The target is an AsnC/Lrp transcription regulator protein containing a ligand binding domain: MVIGVTMINVVPGQEKATYSELCDLDGVKEVYHVFGEYDFVAVIDVQGLSALNKLVDHIRENKSVTATKTVVGAEL

The starting binder is a nanobody: QVQLVESGGGLVQPGGSLRLSCAASGFTSPPKMMAWFRQAPGKEREGVSWLRVKKGRPTYVDSVKDRFTISRHNANNTVYLQMNMLKPEDTAIYYCAANDWIPIEYYEENFDYWGQGTQVTVSS

Here is the predicted structure of the unmutated complex.
């Protein structure tokens, strides 16, 4: 089980549509609308780093997504 | 085209139970979110429960938490509201609502499709 936190920027005007799409993705546990450098923060819970990378790649393929930055949870 | 039809309302004594149903038809793809709202006499319509269909994740307003359960049967496009330990304050017209998208905020103005409502009356 791997926890990822992905910060996401979207094309201005596409926030509502992209939020809905992100919420529906398998492995995305929560999506938060935030203020600051990024538009959304997605909490990802998947089985292994390979699954995390695939999900982040899928998010980047969305035409409305302009940037992502992912940090991986450090559990001891 | 899209139709939501509520059923299961009625008169019940305090402490009793009712199960509401909402049958959805006419969607080109399954709705992504379904919800129950209610409007008591002389009051504004308020949200009661919400279900993100794909994830099966329910949300409830605090006043009905642990008494009401929202659920969905995948074999038909029907959502249910099981209402237990009913109180006179639960008396209202109950409305089913749905979207083919998931809103950031679950306000009534963010729901595109609505049923006609079913009356629930809780009185001694």
């Amino acid at each position: 089980m791997v926890i990822g936190v992905t910060m996401i920027n979207v094309v201005p005007g596409q926030e509502k549509a992209t939020y809905s799409e992100l919420c529906d993705l398998d492995g995305v546990k929560e999506v938060y609308h935030v203020f600051g450098e990024y538009d959304f923060v997605a909490v990802i819970d998947v089985q292994g780093l390979s699954a995390l990378n695939k999900l982040v790649d899928h998010i980047r393929e969305n035409k409305s997504v302009t940037a992502t930055k992912t940090v991986v949870g450090a559990e001891l | 085209q899209v139709q939501l039809v509520e059923s299961g309302g009625g008169l019940v004594q305090p402490g009793g139970s009712l199960r509401l149903s909402c049958a959805a038809s006419g969607f080109t793809s399954p709705p992504k979110m379904m919800a129950w709202f209610r409007q008591a006499p002389g009051k504004e319509r308020e949200g009661v429960s919400w279900l993100r269909v794909k994830k099966g994740r329910p949300t409830y307003v605090d006043s009905v938490k642990d008494r009401f359960t929202i659920s969905r049967h995948n074999a038909n496009n029907t959502v249910y509201l099981q209402m237990n330990m009913l109180k006179p304050e639960d008396t209202a017209i109950y409305y089913c609502a749905a979207n083919d998208w998931i809103p950031i905020e679950y306000y009534e103005e963010n729901f595109d499709y609505w049923g006609q409502g079913t009356q629930v009356t809780v009185s001694s």

The site centers on a target helix bearing Tyr19, Ser20, Cys23 and Asp24, the loop after it, and strand residues His33 and Phe40. The nanobody approaches with its three binding loops, CDR1, CDR2 and CDR3. Numbering is sequential along each chain, and every substitution is in the binder. All structures and outcomes are model predictions, so experiments could disagree. Each candidate is compared with the parent sequence, the best so far, which changes only when outranked.

What does Arg52Leu do in CDR2?

Prediction: It ranks worse. Arg52 packs against target Cys23 and hydrogen-bonds to its backbone, while the candidate has no reliable pose. Leucine's side chain cannot donate that bond, which may explain the loss.

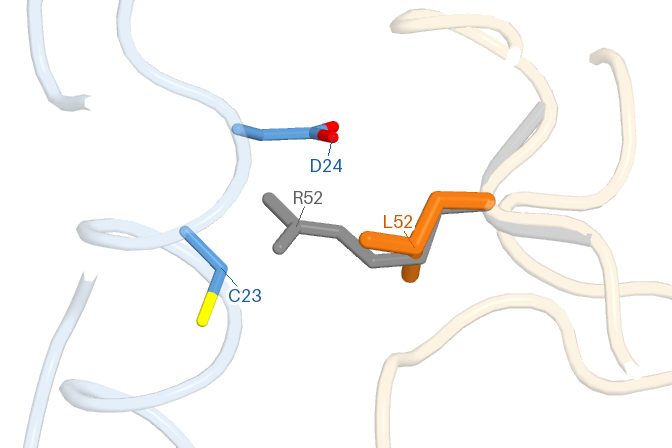
Arg52Leu overlaid on the parent pose by target Cys23 and Asp24, with the old side chain gray, the new orange and target residues blue. Dashes in these pictures mark polar contacts in a single prediction; the text counts only contacts that most of the models share.

How does Ile102Asn fare in CDR3?

Prediction: This is a poorer predicted binder. Ile102 rests on target Ser20 and Cys23, its backbone hydrogen-bonding to Ser20. With asparagine the placement becomes uncertain, suggesting that a polar amide fits this helix surface less well.

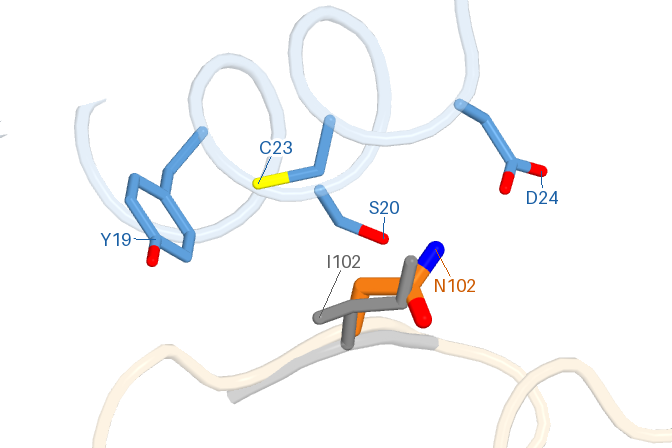
Ile102Asn overlaid on the parent pose by target Ser20 and Cys23.

What follows from Lys55Phe in CDR2?

Prediction: The candidate ranks worse. Lys55 hydrogen-bonds to the backbone of target Leu25 and Val28. No clear pose emerges with phenylalanine, probably because its ring offers backbone carbonyls no such donor.

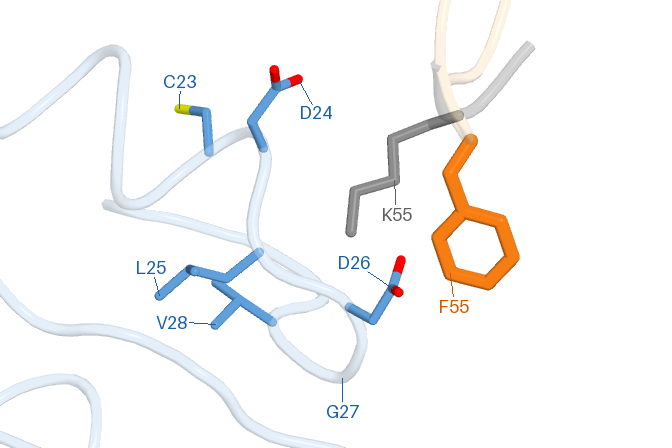
Lys55Phe overlaid on the parent pose by target Leu25 and Val28.

What happens when Arg57Ser in CDR2 accompanies Ile104Trp in CDR3?

Prediction: The pair ranks better and becomes the parent sequence. Ser57 gives up arginine's salt bridge to target Glu30. Where Ile104 touched target Tyr19 and His33, tryptophan also reaches Glu15, Lys16 and Phe40 and hydrogen-bonds to His33. Binder Lys55 gains a bond to the target's Cys23 backbone, while binder Lys32 stops packing on Asp24. The broad ring plausibly helps, though neither substitution is tested alone.

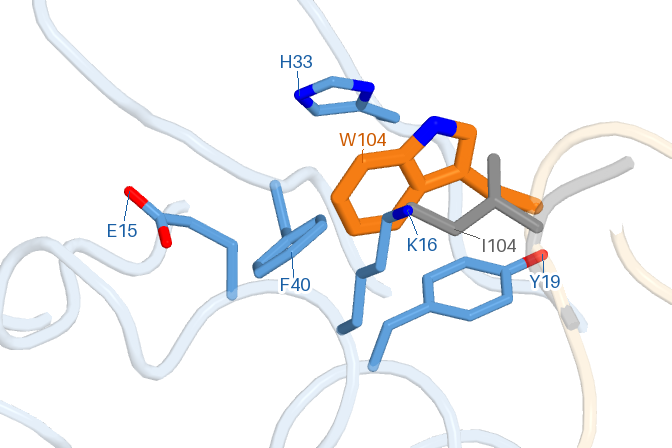
Ile104Trp among target Glu15, Lys16, Tyr19, His33 and Phe40.

How does Trp104Pro compare?

Prediction: It ranks far worse, with no dependable pose. Proline likely cannot span the largely aromatic patch that tryptophan covers, and it also constrains the loop's backbone.

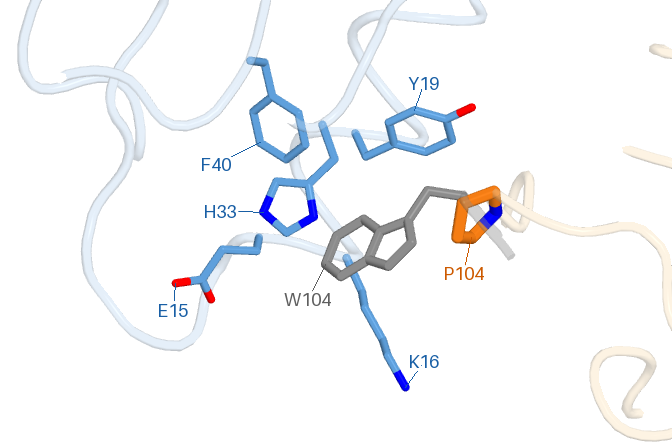
Trp104Pro with target Tyr19, His33 and Phe40.

What is the effect of Ile102Val?

Prediction: The result is a much poorer predicted binder, and its position on the target is unresolved. Valine is also hydrophobic and just one carbon shorter, so packing on target Ser20 and Cys23 seems to require a close fit as well as a nonpolar side chain.

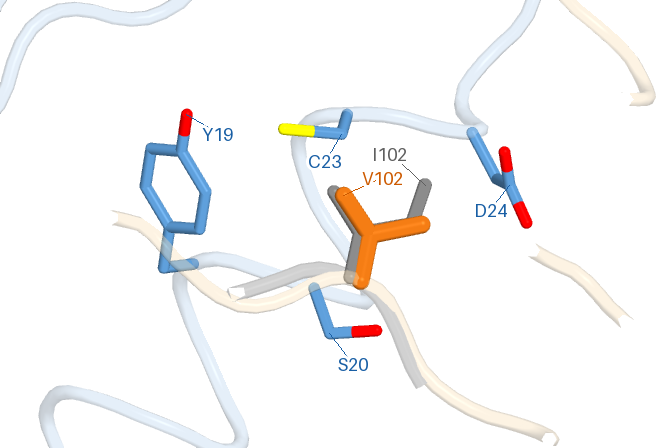
Ile102Val overlaid on the parent pose by target Ser20 and Cys23.

Where does Lys32Phe in CDR1 rank?

Prediction: It ranks far worse. Lys32 forms a salt bridge with target Asp24, whereas the candidate settles on no clear pose. A neutral ring presumably leaves that acid without its partner.

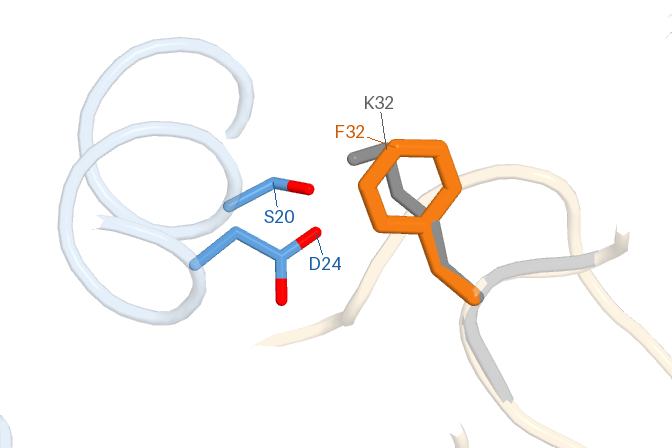
Lys32Phe overlaid on the parent pose by target Ser20 and Asp24.

What do Lys55Glu, Trp101Thr and Trp104His do together?

Prediction: They make a far poorer predicted binder that cannot be placed reliably. Glutamate puts negative charge where lysine bonded to the target backbone beside Asp24, and histidine shrinks the ring at 104. Trp101, in CDR3, only grazed target Lys16 and Ser20. The blame cannot be divided.

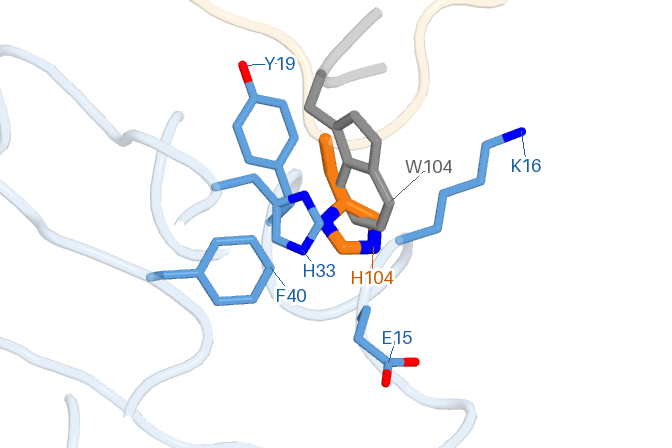
Trp104His with target Tyr19, His33 and Phe40.

What comes of Lys54Arg in CDR2?

Prediction: It ranks far worse, and the pose is uncertain. Lys54 packs on target Asp24, hydrogen-bonds to its backbone and forms a salt bridge with Asp26. Arginine keeps the charge, so its longer, flatter end may be the misfit.

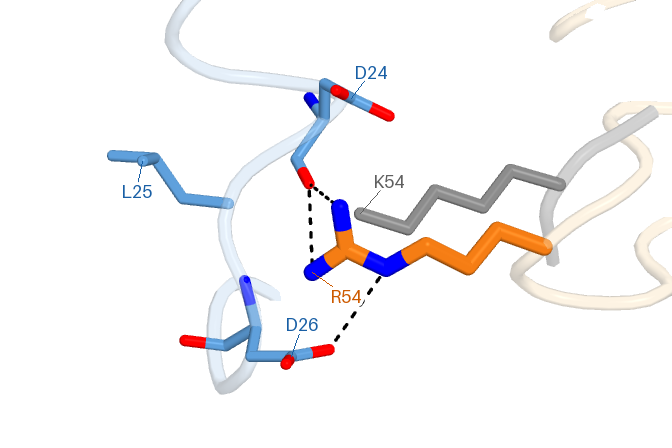
Lys54Arg with target Asp24, Leu25 and Asp26.

How does Trp101Gln fare?

Prediction: This better predicted binder is carried forward. Tryptophan only brushed target Lys16 and Ser20, while glutamine packs on Ser20, perhaps because a slim polar side chain suits that spot. The gain comes despite the loss of Lys54's salt bridge to target Asp26 and Trp104's hydrogen bond to target His33.

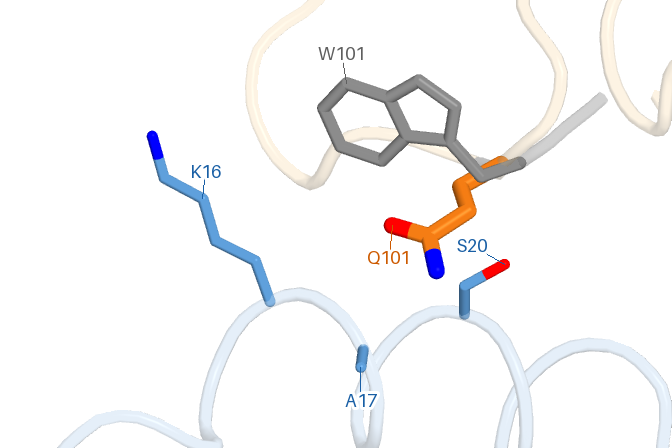
Trp101Gln beside target Lys16, Ala17 and Ser20.

What does Glu108Ala do in CDR3?

Prediction: The candidate ranks worse. Neither side chain touches the target consistently, so contacts do not explain the drop.

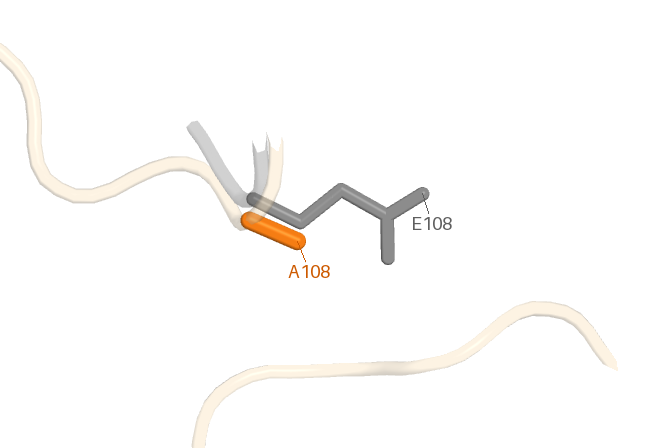
Glu108Ala, with no target residue near enough to draw.

What about Met33Leu in CDR1 together with Ser57Ile and Glu108Ala?

Prediction: The trio ranks better and becomes the parent sequence. None of these positions holds a lasting target contact before or after, but binder Arg52 regains its starting hydrogen bond to the target's Cys23 backbone. An indirect effect on loop shape is possible. Glu108Ala ranked worse alone, so either its partners outweigh it or its effect depends on them.

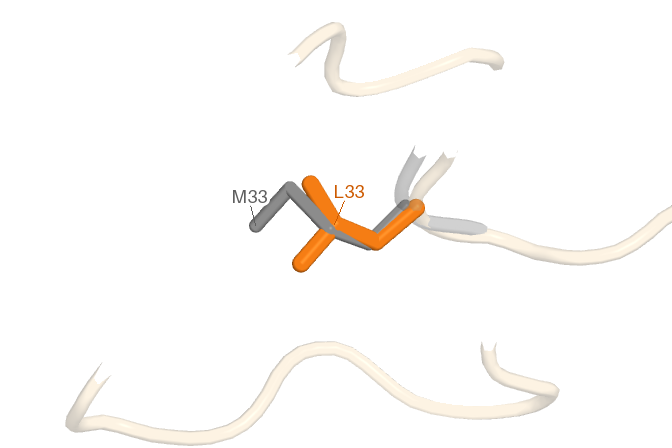
Binder Met33Leu, with no target residue near enough to draw.

How do Lys32Leu, Lys55Arg and Ile102Val fare in combination?

Prediction: They rank far worse, without a trustworthy pose. Leucine removes the charge paired with target Asp24, arginine reshapes the donor to the target backbone, and valine shortens the side chain on the helix. Ile102Val was already damaging alone, so little can be concluded about the others.

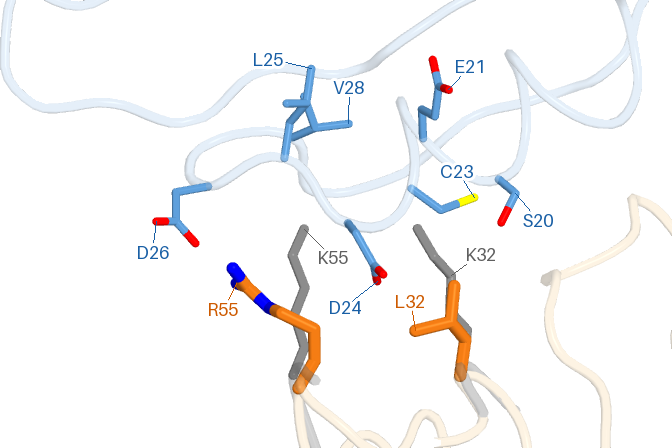
Lys55Arg and Lys32Leu overlaid on the parent pose by target Cys23, Asp24, Leu25 and Val28.

What results from Pro103Leu with Trp104Arg in CDR3?

Prediction: A far poorer predicted binder results. Leucine, like proline, only skims target Tyr19. Arg104 packs on Tyr19 and His33 and hydrogen-bonds to His33, but lacks tryptophan's reach to Glu15, Lys16 and Phe40. Narrower packing may outweigh the added bond, although losing proline's rigidity could also matter.

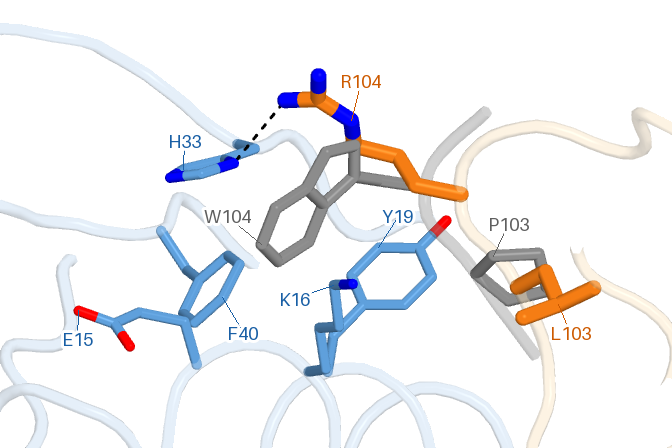
Trp104Arg and Pro103Leu with target Tyr19, His33 and Phe40.

Where do Ile102Leu, Pro103Gly and Trp104Leu leave the design?

Prediction: It ranks far worse, with its placement in doubt. The branching changes over target Ser20 and Cys23, glycine loosens the loop, and the ring against target Tyr19, His33 and Phe40 disappears. Any of these could contribute.

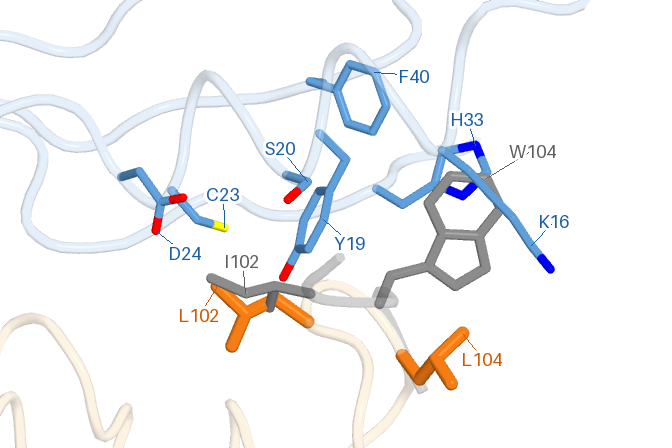
Trp104Leu and Ile102Leu with target Tyr19, Ser20, Cys23, His33 and Phe40.

What happens with Lys32Arg and Ile102Pro?

Prediction: The candidate is a much poorer predicted binder and has no well-defined pose. Arginine could in principle still pair with target Asp24, while proline alters both the side chain and the backbone that meet target Ser20. Their effects are not separated.

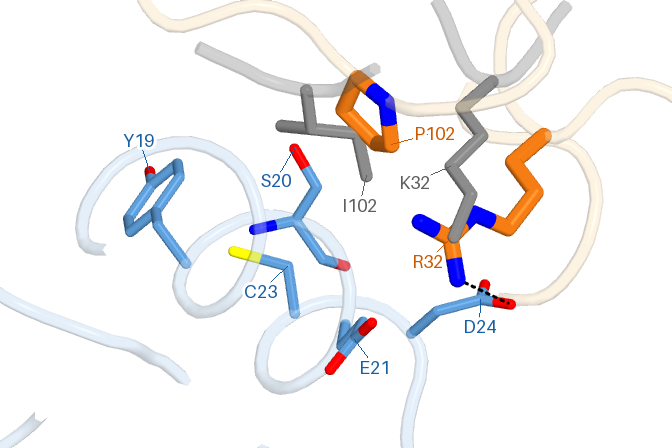
Ile102Pro and Lys32Arg with target Ser20, Cys23 and Asp24.

How do Arg52Gly and Lys54Ile compare?

Prediction: Together they rank far worse, and no convincing pose is found. The original side chains pack on target Cys23 and Asp24, respectively, and hydrogen-bond to their backbones. Neither replacement side chain can donate such bonds, a likely cause.

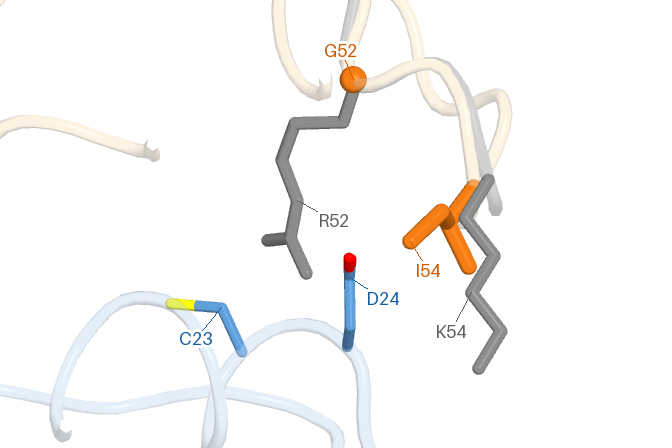
Arg52Gly and Lys54Ile overlaid on the parent pose by target Cys23 and Asp24.

The best design overall carries Met33Leu, Arg57Ile, Trp101Gln, Ile104Trp and Glu108Ala. It ranks far better than the start, with moderate confidence in its predicted interface: QVQLVESGGGLVQPGGSLRLSCAASGFTSPPKLMAWFRQAPGKEREGVSWLRVKKGIPTYVDSVKDRFTISRHNANNTVYLQMNMLKPEDTAIYYCAANDQIPWEYYAENFDYWGQGTQVTVSS

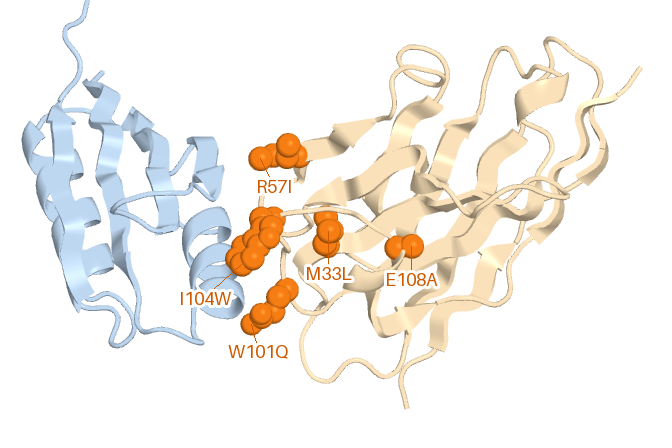
The final complex, with the target pale blue, the binder pale orange and side chains that differ from the start as orange spheres.

For this target, the predictions favor long, positively charged side chains around the end of the helix. Binder Lys32 pairs with target Asp24, while binder Arg52, Lys54 and Lys55 hydrogen-bond to the target backbone at Cys23, Asp24, Leu25 and Val28. In CDR3, they favor glutamine at 101 against target Ser20, isoleucine at 102 across Ser20 and Cys23, and tryptophan's broad ring at 104 over Glu15, Lys16, Tyr19, His33 and Phe40. The starting salt bridges to target Asp26 and Glu30 appear dispensable.

The predictions disfavor hydrophobic replacements for those four basic residues, and proline at 104. Even conservative changes call for caution, since Lys54Arg and Ile102Val each rank far worse on their own.